Engineer: The target is a MarR family winged helix-turn-helix transcriptional regulator from Actinomycetes.

Target sequence: MDSRLPDAGSSLEDGTSPDYVLESNIGFLLRVCNQRSTALFAEKAPEGLSSPRFAALAKLVESGPLPQNRLGRLISIDAATIKGVVDRLQKADAVSTAPNPDDKRQRIVSITERGRELYSRGVEASLYTVHRLCEGLEQEEVEAFAHILRHIAARADR

Starting binder sequence: SKLTAAERRYAERQLAEAERRVRELGLEGNPEIRAGLARFRRMIENSEQYTHPVVMAQMNKVAEQIERAAQ

In silico complex, binder last:
């Protein structure tokens, strides 16, 4: 995003339309949709589990133990953010960490049995979230939406 | 685009809840609702052809049909 909202272009006394309409901007709409998705996930998620923490657990279930930075790349979050995610999961006993024998500055992250329990509850929250996000949409709209999202997301992995 | 085991179980619970709702409301004979439920059941039975969002779109359509018929 250009990172700037329209300025005093909303100077109403000159009688012109603003140069920018926030609520029509797809980037803004994506943020609003993400806020709704986050709120729906929170309705069913166990205490302390967020979407990024759930994504981390999901990848550990899928791939087994992973170096922390690789885990972050796999769930599309940066190095500072993944560190915070792992710290909070470790504090909750959902993951354990060990020194990386090949790089002392990294940790190997492994899911625990408690982490698997939280993961199972997070799966339910995720399924519920999608179920609710699809309210009022036809099958064709859902298919098109998913296709568009995958297209946009795939370009971000570069 | 195969449903996972968790996604299939979730969809099965939604079907059971919808069928219970239909019985509570006396709507078993409504042809549109019967057709909607039958399609939802077939999607679950043929889960290799559908994704979770698509299956949920059909469930939500059935839920709307039930609510309209109940008004």
């Amino acid at each position: 995003m250009d990172s700037r909202l329209p300025d005093a272009g909303s100077s109403l006394e000159d009688g012109t339309s603003p140069d920018y309409v926030l609520e029509s901007n797809i980037g803004f709409l994506l943020r609003v949709c993400n806020q709704r998705s986050t709120a729906l996930f929170a309705e069913k998620a166990p205490e302390g589990l967020s979407s990024p923490r759930f994504a981390a657990l999901a990848k550990l279930v899928e791939s087994g133990p992973l170096p922390q930075n690789r885990l972050g790349r796999l769930i599309s979050i940066d190095a500072a953010t993944i560190k915070g995610v792992v710290d909070r999961l470790q504090k909750a006993d959902a993951v354990s960490t060990a020194p990386n024998p090949d790089d002392k500055r990294q940790r190997i992250v492994s899911i625990t049995e408690r982490g698997r329990e939280l993961y199972s509850r997070g799966v339910e929250a995720s399924l519920y979230t999608v179920h609710r996000l699809c309210e009022g949409l036809e099958q064709e709209e859902v298919e098109a939406f998913a296709h568009i999202l995958r297209h946009i997301a795939a370009r971000a992995d570069r | 685009s195969k449903l996972t085991a968790a996604e299939r179980r979730y969809a099965e619970r939604q079907l059971a809840e919808a069928e219970r709702r239909v019985r509570e409301l006396g709507l078993e004979g409504n042809p549109e609702i019967r057709a909607g439920l039958a399609r939802f059941r077939r999607m679950i039975e043929n889960s290799e052809q559908y994704t979770h969002p698509v299956v949920m779109a059909q469930m939500n359509k059935v839920a709307e049909q039930i609510e309209r018929a109940a008004q």

Analyst: All structures and binding effects here are computed predictions, not laboratory measurements.

Engineer: The starting binder is our reference until something beats it. With phenylalanine in place of its Tyr10 and alanine in place of Met56, does it hold the target more tightly?

Analyst: Seemingly not; its predicted grip loosens. Phe10, on the binder's first helix, still lies against the target's Leu127, Tyr128 and His131, but loses tyrosine's hydrogen bond to His131. Ala56, on the third helix, still touches His131, which gains a contact with the binder's Met59 and loses one with Gln14. Either edit could be responsible.

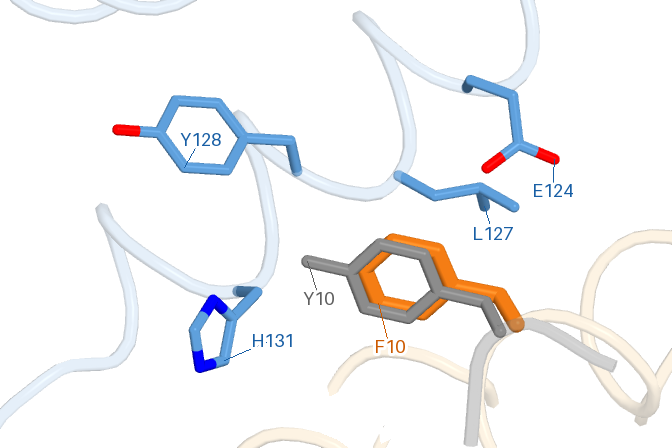
Phenylalanine in place of Tyr10 near the target's Leu127, Tyr128 and His131, with the old side chain gray, the new one orange and target residues blue. Only one of the repeated predictions is pictured each time, with dashes for its possible hydrogen bonds; the text follows the consensus of the predictions, so the two can differ.

Engineer: Does alanine in place of Gln14 weaken or strengthen binding?

Analyst: It weakens predicted binding. Gln14 reaches from the first helix to rest on the target's His131. Alanine makes no lasting contact, probably because it is too short.

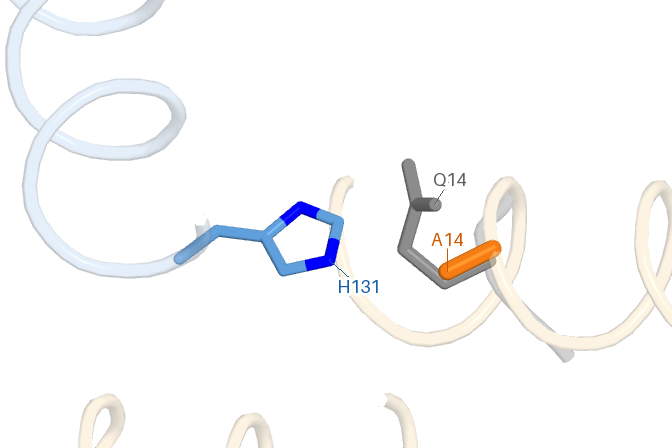
Alanine in place of Gln14, with the target's His131.

Engineer: Is complex formation favoured or disfavoured by lysine in place of Tyr10 and phenylalanine in place of Pro53?

Analyst: Strongly disfavoured in the prediction, which finds no reliable binding arrangement. Lysine puts a charge where a ring lay against the target's Leu127, Tyr128 and His131, while phenylalanine adds bulk where proline met Val130. Either might spoil the fit.

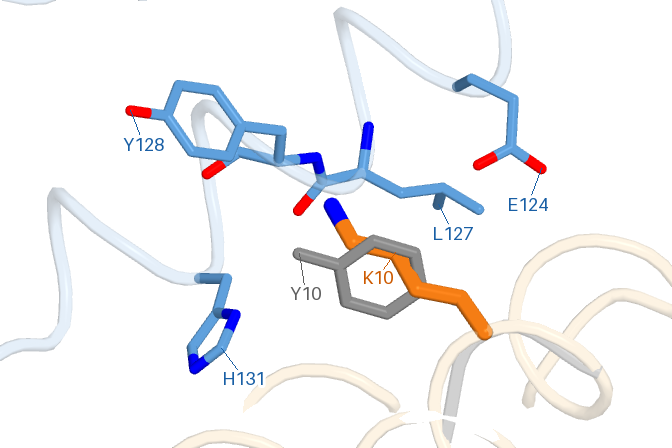
Lysine in place of Tyr10, overlaid on the reference's pose near the target's Leu127, Tyr128 and His131.

Engineer: Can phenylalanine in place of His52 be regarded as beneficial for engaging the target?

Analyst: Yes, it is predicted to help, and this variant becomes the reference. Phe52, on the third helix, keeps histidine's contacts with the target's Leu127 and Val130 but gives up a hydrogen bond to the Leu127 backbone. A nonpolar ring presumably suits those greasy side chains well enough to outweigh that loss.

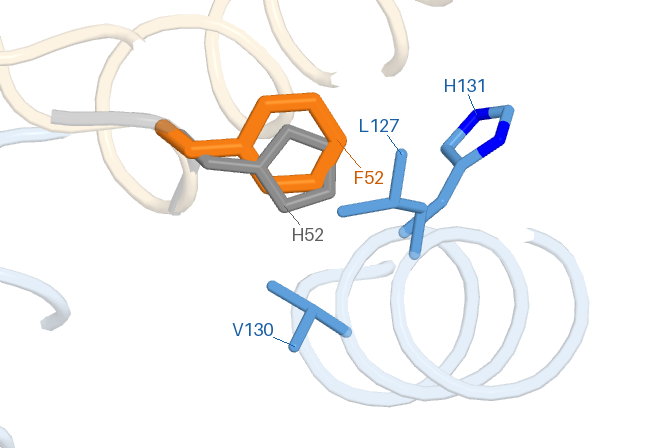
Phenylalanine in place of His52, with the target's Leu127, Val130 and His131.

Engineer: With histidine in place of Arg13 and arginine in place of Val54, does the binder hold on more tightly?

Analyst: Seemingly not; its modelled grip loosens greatly. His13 loses arginine's salt bridge to the target's Glu124. Arg54 keeps valine's contacts with Gln139 and Glu143 and adds a hydrogen bond to Gln139. The binder's Ala57 and Gln58 also engage Gln139, but its Lys61 loses a salt bridge to Glu138. The new contacts may not repay two lost charge pairs.

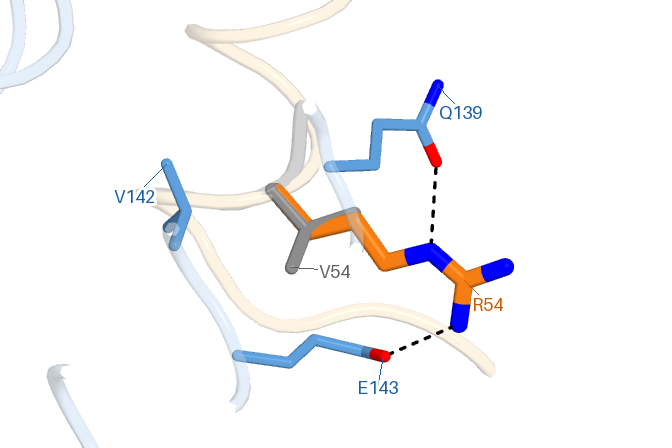
Arginine in place of Val54, with the target's Gln139, Val142 and Glu143.

Engineer: Do leucine in place of Glu7 and glutamine in place of Glu64 weaken or strengthen binding?

Analyst: They sharply weaken predicted binding, leaving no dependable pose. In the reference, Glu7 rests on the target's Leu127 and Glu64 only grazes Gly136. Leucine beside leucine sounds agreeable, so these contacts don't explain the result.

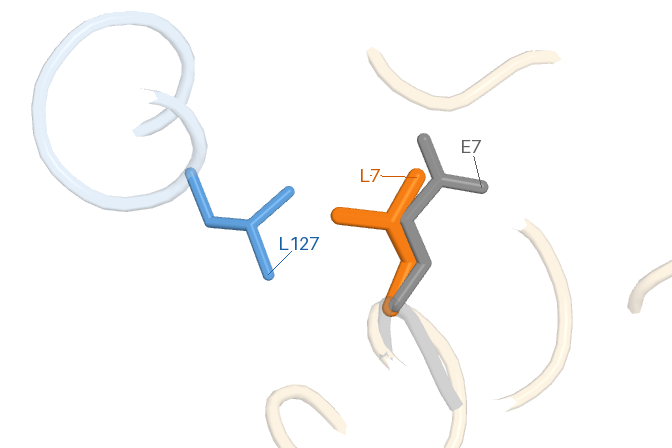
Leucine in place of Glu7, overlaid on the reference's pose beside the target's Leu127.

Engineer: Is complex formation favoured or disfavoured by valine in place of Ala57?

Analyst: Strongly disfavoured, by the prediction. Ala57, on the third helix, skims the target's Cys134, Leu137, Glu138, Gln139 and Val142. Valine presses on Glu138 and Gln139, and the binder's Met56 gains contacts with Val130, Cys134 and Val142. However, its Phe52 and Pro53 leave Val130, and Arg39 loses its hydrogen bond to Gln139. In this setting, the added bulk appears to shift the binder.

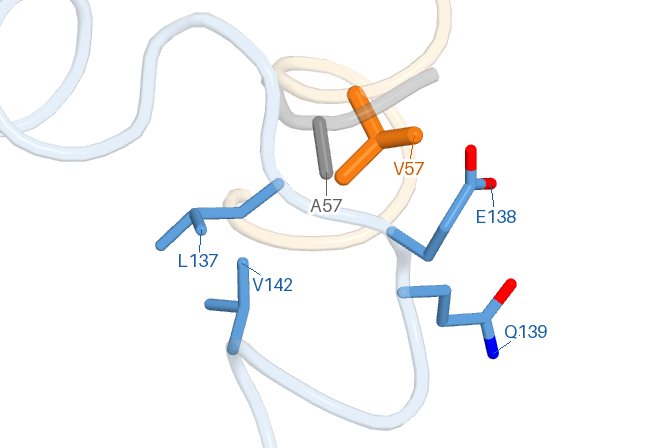
Valine in place of Ala57, with the target's Leu137, Glu138, Gln139 and Val142.

Engineer: Can threonine in place of Val54 be considered beneficial?

Analyst: No, it is predicted to be very detrimental, and the binder finds no convincing placement. Val54 lies against the target's Gln139 and Glu143. Threonine has nearly the same shape but trades a methyl for a hydroxyl, suggesting that this spot needs a nonpolar surface despite its polar neighbours.

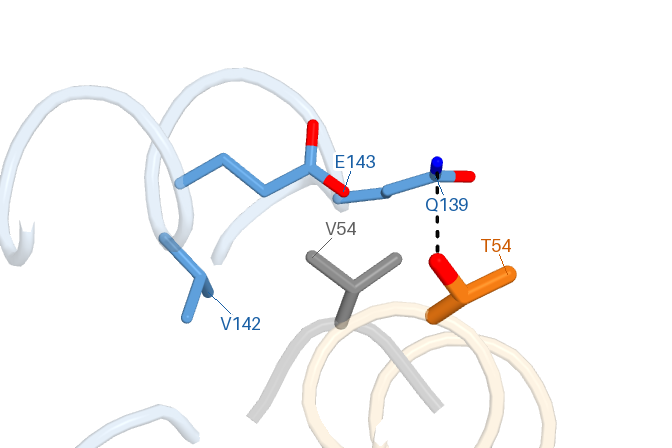
Threonine in place of Val54, with the target's Gln139, Val142 and Glu143.

Engineer: Do tryptophan in place of Tyr10 and tyrosine in place of Arg13 give a tighter hold?

Analyst: Seemingly not; the predicted hold is far looser, with no trustworthy pose. Tryptophan may be too large for tyrosine's place against the target's Leu127, Tyr128 and His131, and Tyr13 lacks the charge to pair with Glu124. Their effects can't be separated.

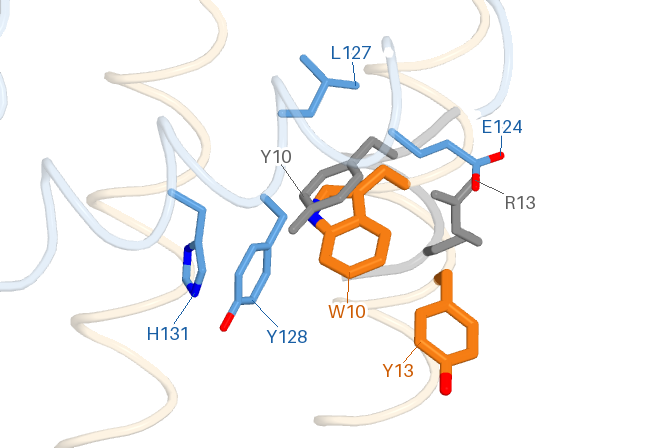
Tryptophan in place of Tyr10 and tyrosine in place of Arg13, with the target's Glu124, Leu127, Tyr128 and His131.

Engineer: Do methionine in place of Phe52 and proline in place of Lys61 weaken or strengthen binding?

Analyst: They greatly weaken computed binding, and no clear arrangement emerges. Methionine removes the ring lying on the target's Leu127 and Val130. Proline removes the salt bridge to Glu138 and, lacking a backbone amide hydrogen, could also disrupt the binder's third helix.

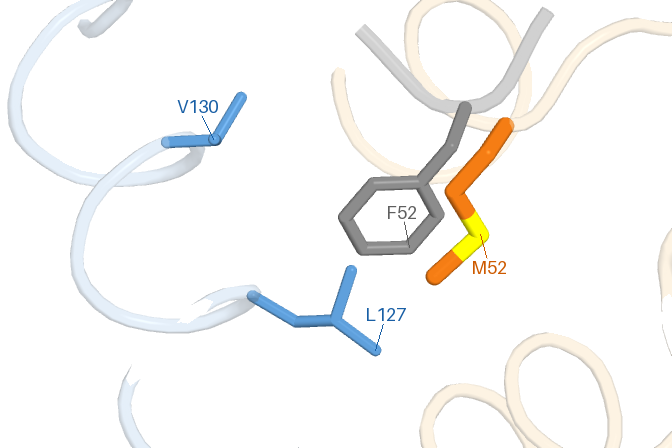
Methionine in place of Phe52, with the target's Leu127 and Val130.

Engineer: Is the complex favoured or disfavoured by methionine in place of Tyr10 and serine in place of Val54?

Analyst: Heavily disfavoured in the model, which cannot place the binder reliably. Methionine has neither tyrosine's ring nor its hydroxyl for the target's His131. Serine offers Gln139 and Glu143 a smaller, more polar surface than valine. Both losses plausibly matter.

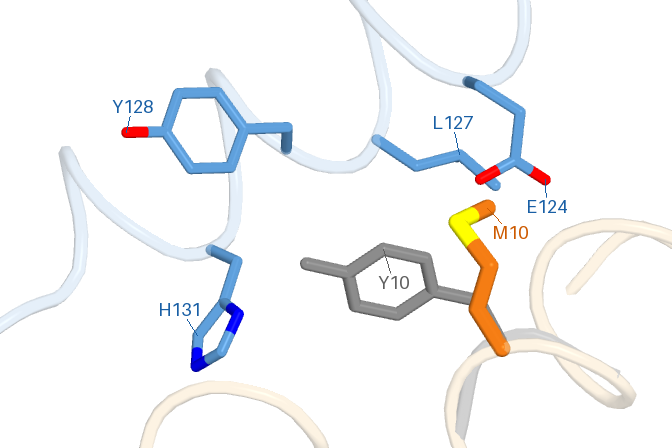
Methionine in place of Tyr10, overlaid on the reference's pose near the target's Leu127, Tyr128 and His131.

Engineer: Are glutamate in place of Tyr10 and arginine in place of Met56 beneficial for engagement?

Analyst: No, they are predicted to be highly detrimental, with the pose left uncertain. Both original residues lie against the target's His131. Charged replacements may be costly to bury there, and Glu10 could also be repelled by the target's nearby Glu124.

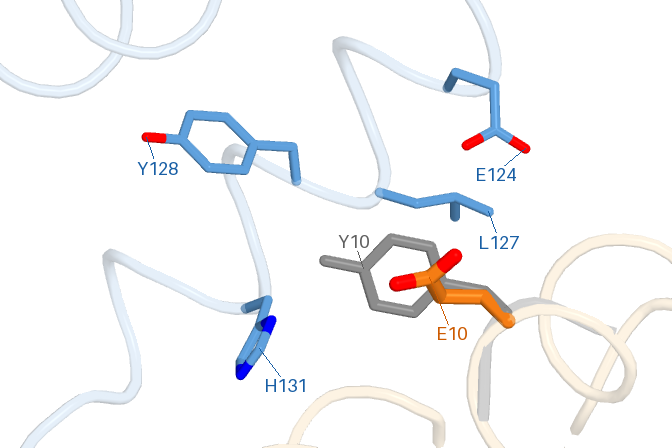
Glutamate in place of Tyr10, overlaid on the reference's pose near the target's Glu124, Leu127, Tyr128 and His131.

Engineer: Does threonine in place of Val55 tighten the hold?

Analyst: Seemingly not; the predicted grip stays similar, and the reference stands. Neither side chain makes sustained contact with the target. That probably explains why a swap so costly at neighbouring position 54 is tolerated here.

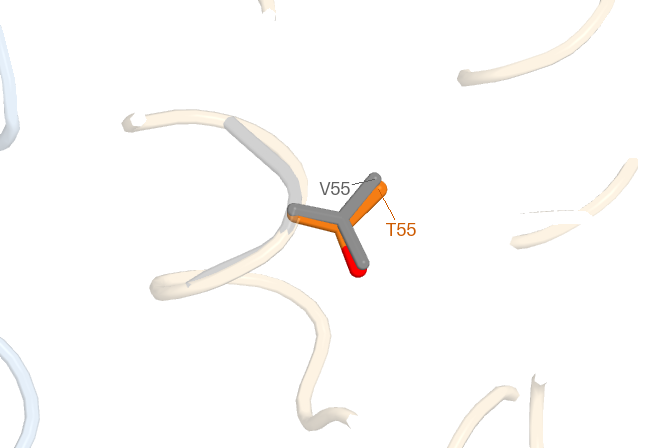
Threonine in place of Val55, with no target residue close enough to draw.

Engineer: Do valine in place of Phe52 and phenylalanine in place of Met56 weaken or strengthen binding?

Analyst: Predicted binding is much weaker, without a credible pose. Valine may be too short to cover the target's Leu127 and Val130, while a rigid ring at position 56 may crowd His131. Keeping both positions hydrophobic is apparently not enough.

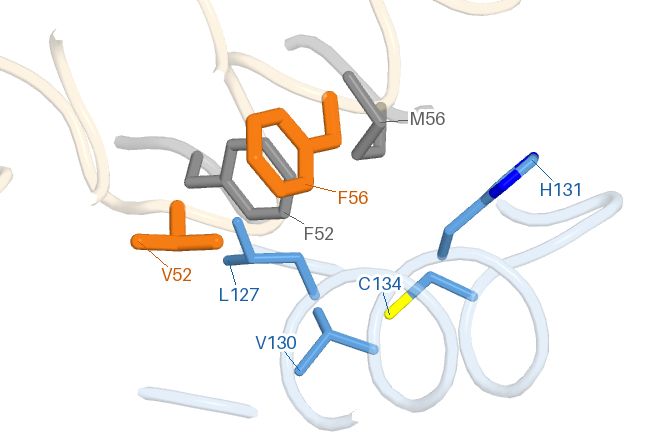
Valine in place of Phe52 and phenylalanine in place of Met56, with the target's Leu127, Val130, His131 and Cys134.

Engineer: Is complex formation favoured or disfavoured by glycine in place of Ser47 and serine in place of Met59?

Analyst: Favoured, according to the prediction, so both edits enter the reference. Position 47, in a binder loop, has no stable target contact before or after, and position 59 only brushes the target's His131 either way. The contacts don't explain the gain, and neither edit can claim it alone.

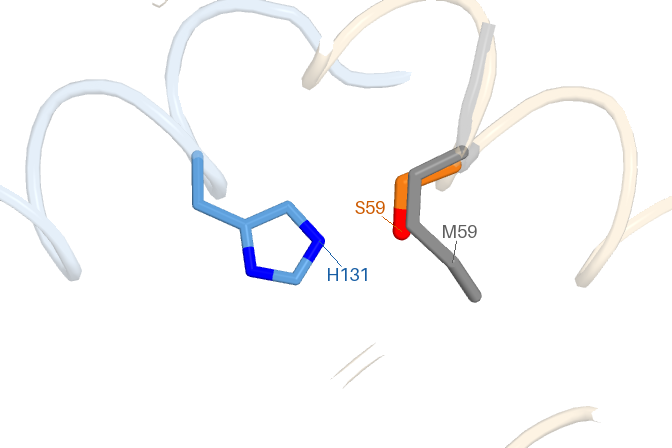
Serine in place of Met59, with the target's His131.

Engineer: Can lysine in place of Arg39 and aspartate in place of Glu64 be regarded as beneficial?

Analyst: No, they are predicted to be inconsequential, and neither is kept. Arg39, on the second helix, hydrogen bonds to the target's Gln139, which lysine hardly reaches. Glu64 bonds to the Gly136 backbone in this reference, and the shorter aspartate loses that contact. Both bonds seem dispensable when the charges are preserved.

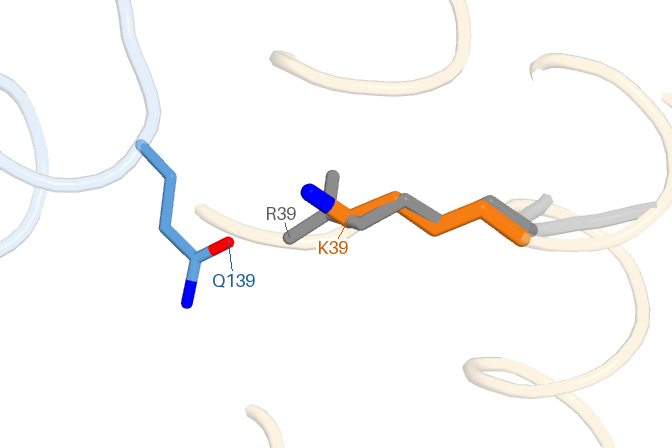
Lysine in place of Arg39, with the target's Gln139.

Engineer: Does leucine in place of Ala57 make the binder hold on more tightly?

Analyst: Seemingly not; the computed grip is far looser. Leucine settles against the target's Cys134, Leu137, Gln139 and Val142, which alanine only skimmed, and the binder's Pro53 gains Val142. But the binder's Arg39 loses its bond to Gln139, and Lys61 its salt bridge to Glu138. Leucine may fill the space at its neighbours' expense.

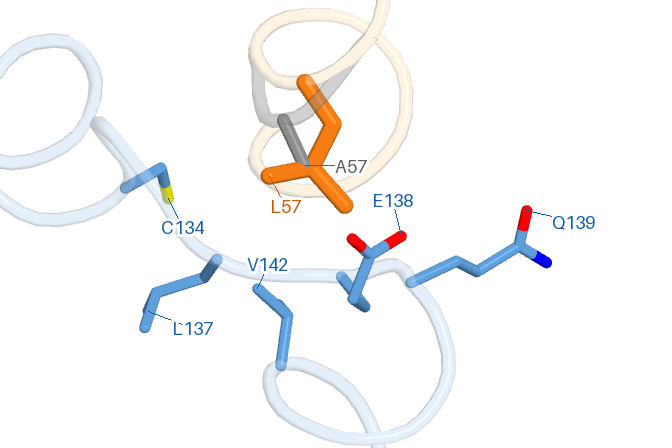
Leucine in place of Ala57, with the target's Cys134, Leu137, Glu138, Gln139 and Val142.

Engineer: Do tryptophan in place of Tyr10 and histidine in place of Arg39 weaken or strengthen binding?

Analyst: They weaken predicted binding severely, and no pose is dependable. Tyr10 here touches the target's Glu124, Leu127, Tyr128 and His131, hydrogen bonding to the last. Tryptophan may not fit that space, while histidine has less reach toward Gln139 than arginine and is usually uncharged. Either could contribute.

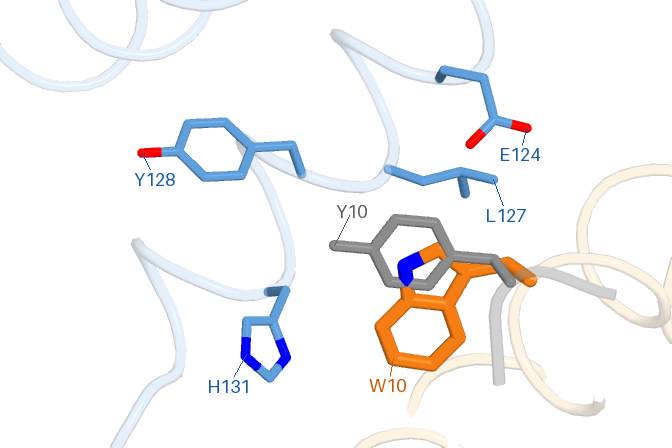
Tryptophan in place of Tyr10, with the target's Glu124, Leu127, Tyr128 and His131.

Engineer: Is complex formation favoured or disfavoured by glutamate in place of Gln14 and valine in place of Ala57?

Analyst: Favoured in the prediction, and both edits are kept. Glu14 stays against the target's His131, where its charge may help. Val57 turns alanine's glancing contacts into packing against Leu137, Glu138, Gln139 and Val142, and the binder's Pro53 gains Val142 while keeping Val130. Valine fared badly before, so its effect seems to depend on context, which now includes Glu14, Gly47 and Ser59. No trial shows which makes the difference.

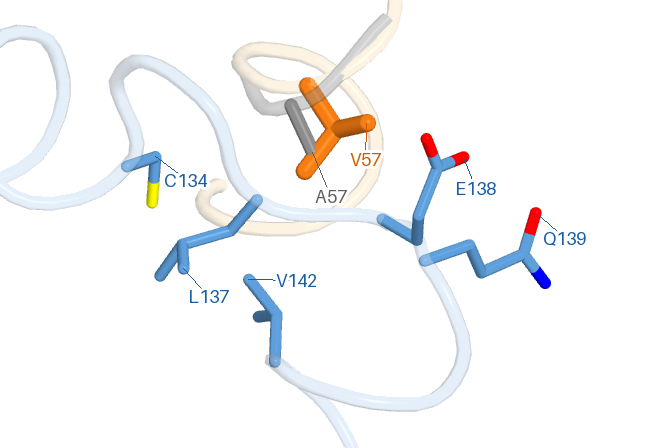
Valine in place of Ala57, with the target's Cys134, Leu137, Glu138, Gln139 and Val142.

Engineer: Which design is best overall?

Analyst: That one, carrying Glu14, Gly47, Phe52, Val57 and Ser59. It is predicted to bind far better than the starting binder, with a confidently modelled interface in which Ser59 also hydrogen bonds to the target's His131.

Final binder sequence: SKLTAAERRYAERELAEAERRVRELGLEGNPEIRAGLARFRRMIENGEQYTFPVVMVQSNKVAEQIERAAQ

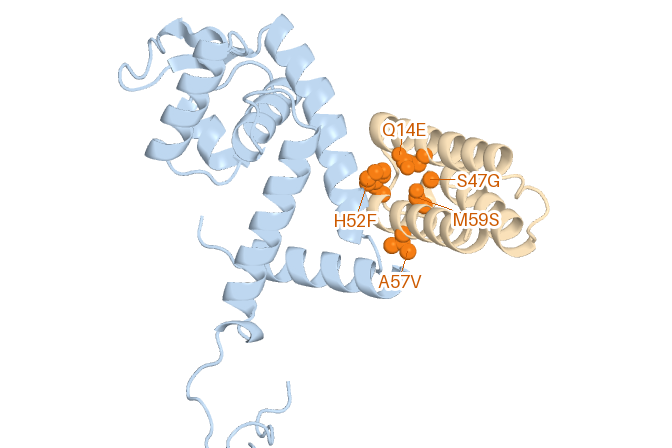
The final complex, with the target pale blue, the binder pale orange and side chains that differ from the start as orange spheres.

Engineer: What does this target want from a binder?

Analyst: The predictions favour surrounding the target's His131 with the binder's first and third helices. Tyr10, Ser59 and Asn60 supply hydrogen bonds, while Met56 and a side chain longer than alanine at position 14 provide packing. Every variant replacing Tyr10 fares worse, though each carries another edit.

They also favour a nonpolar ring at binder position 52 over the target's Leu127 and Val130, proline at 53, and valine at 54 against Gln139 and Glu143. Position 57 appears to need a small nonpolar residue, with valine suiting only the final context. The binder's Arg13 and Lys61 offer positive charges to the target's Glu124 and Glu138.

The predictions argue against polar residues at 54, leucine at 57, proline within the third helix and losing those salt bridges. Extra contacts at one position are no assurance of a gain when they cost contacts elsewhere.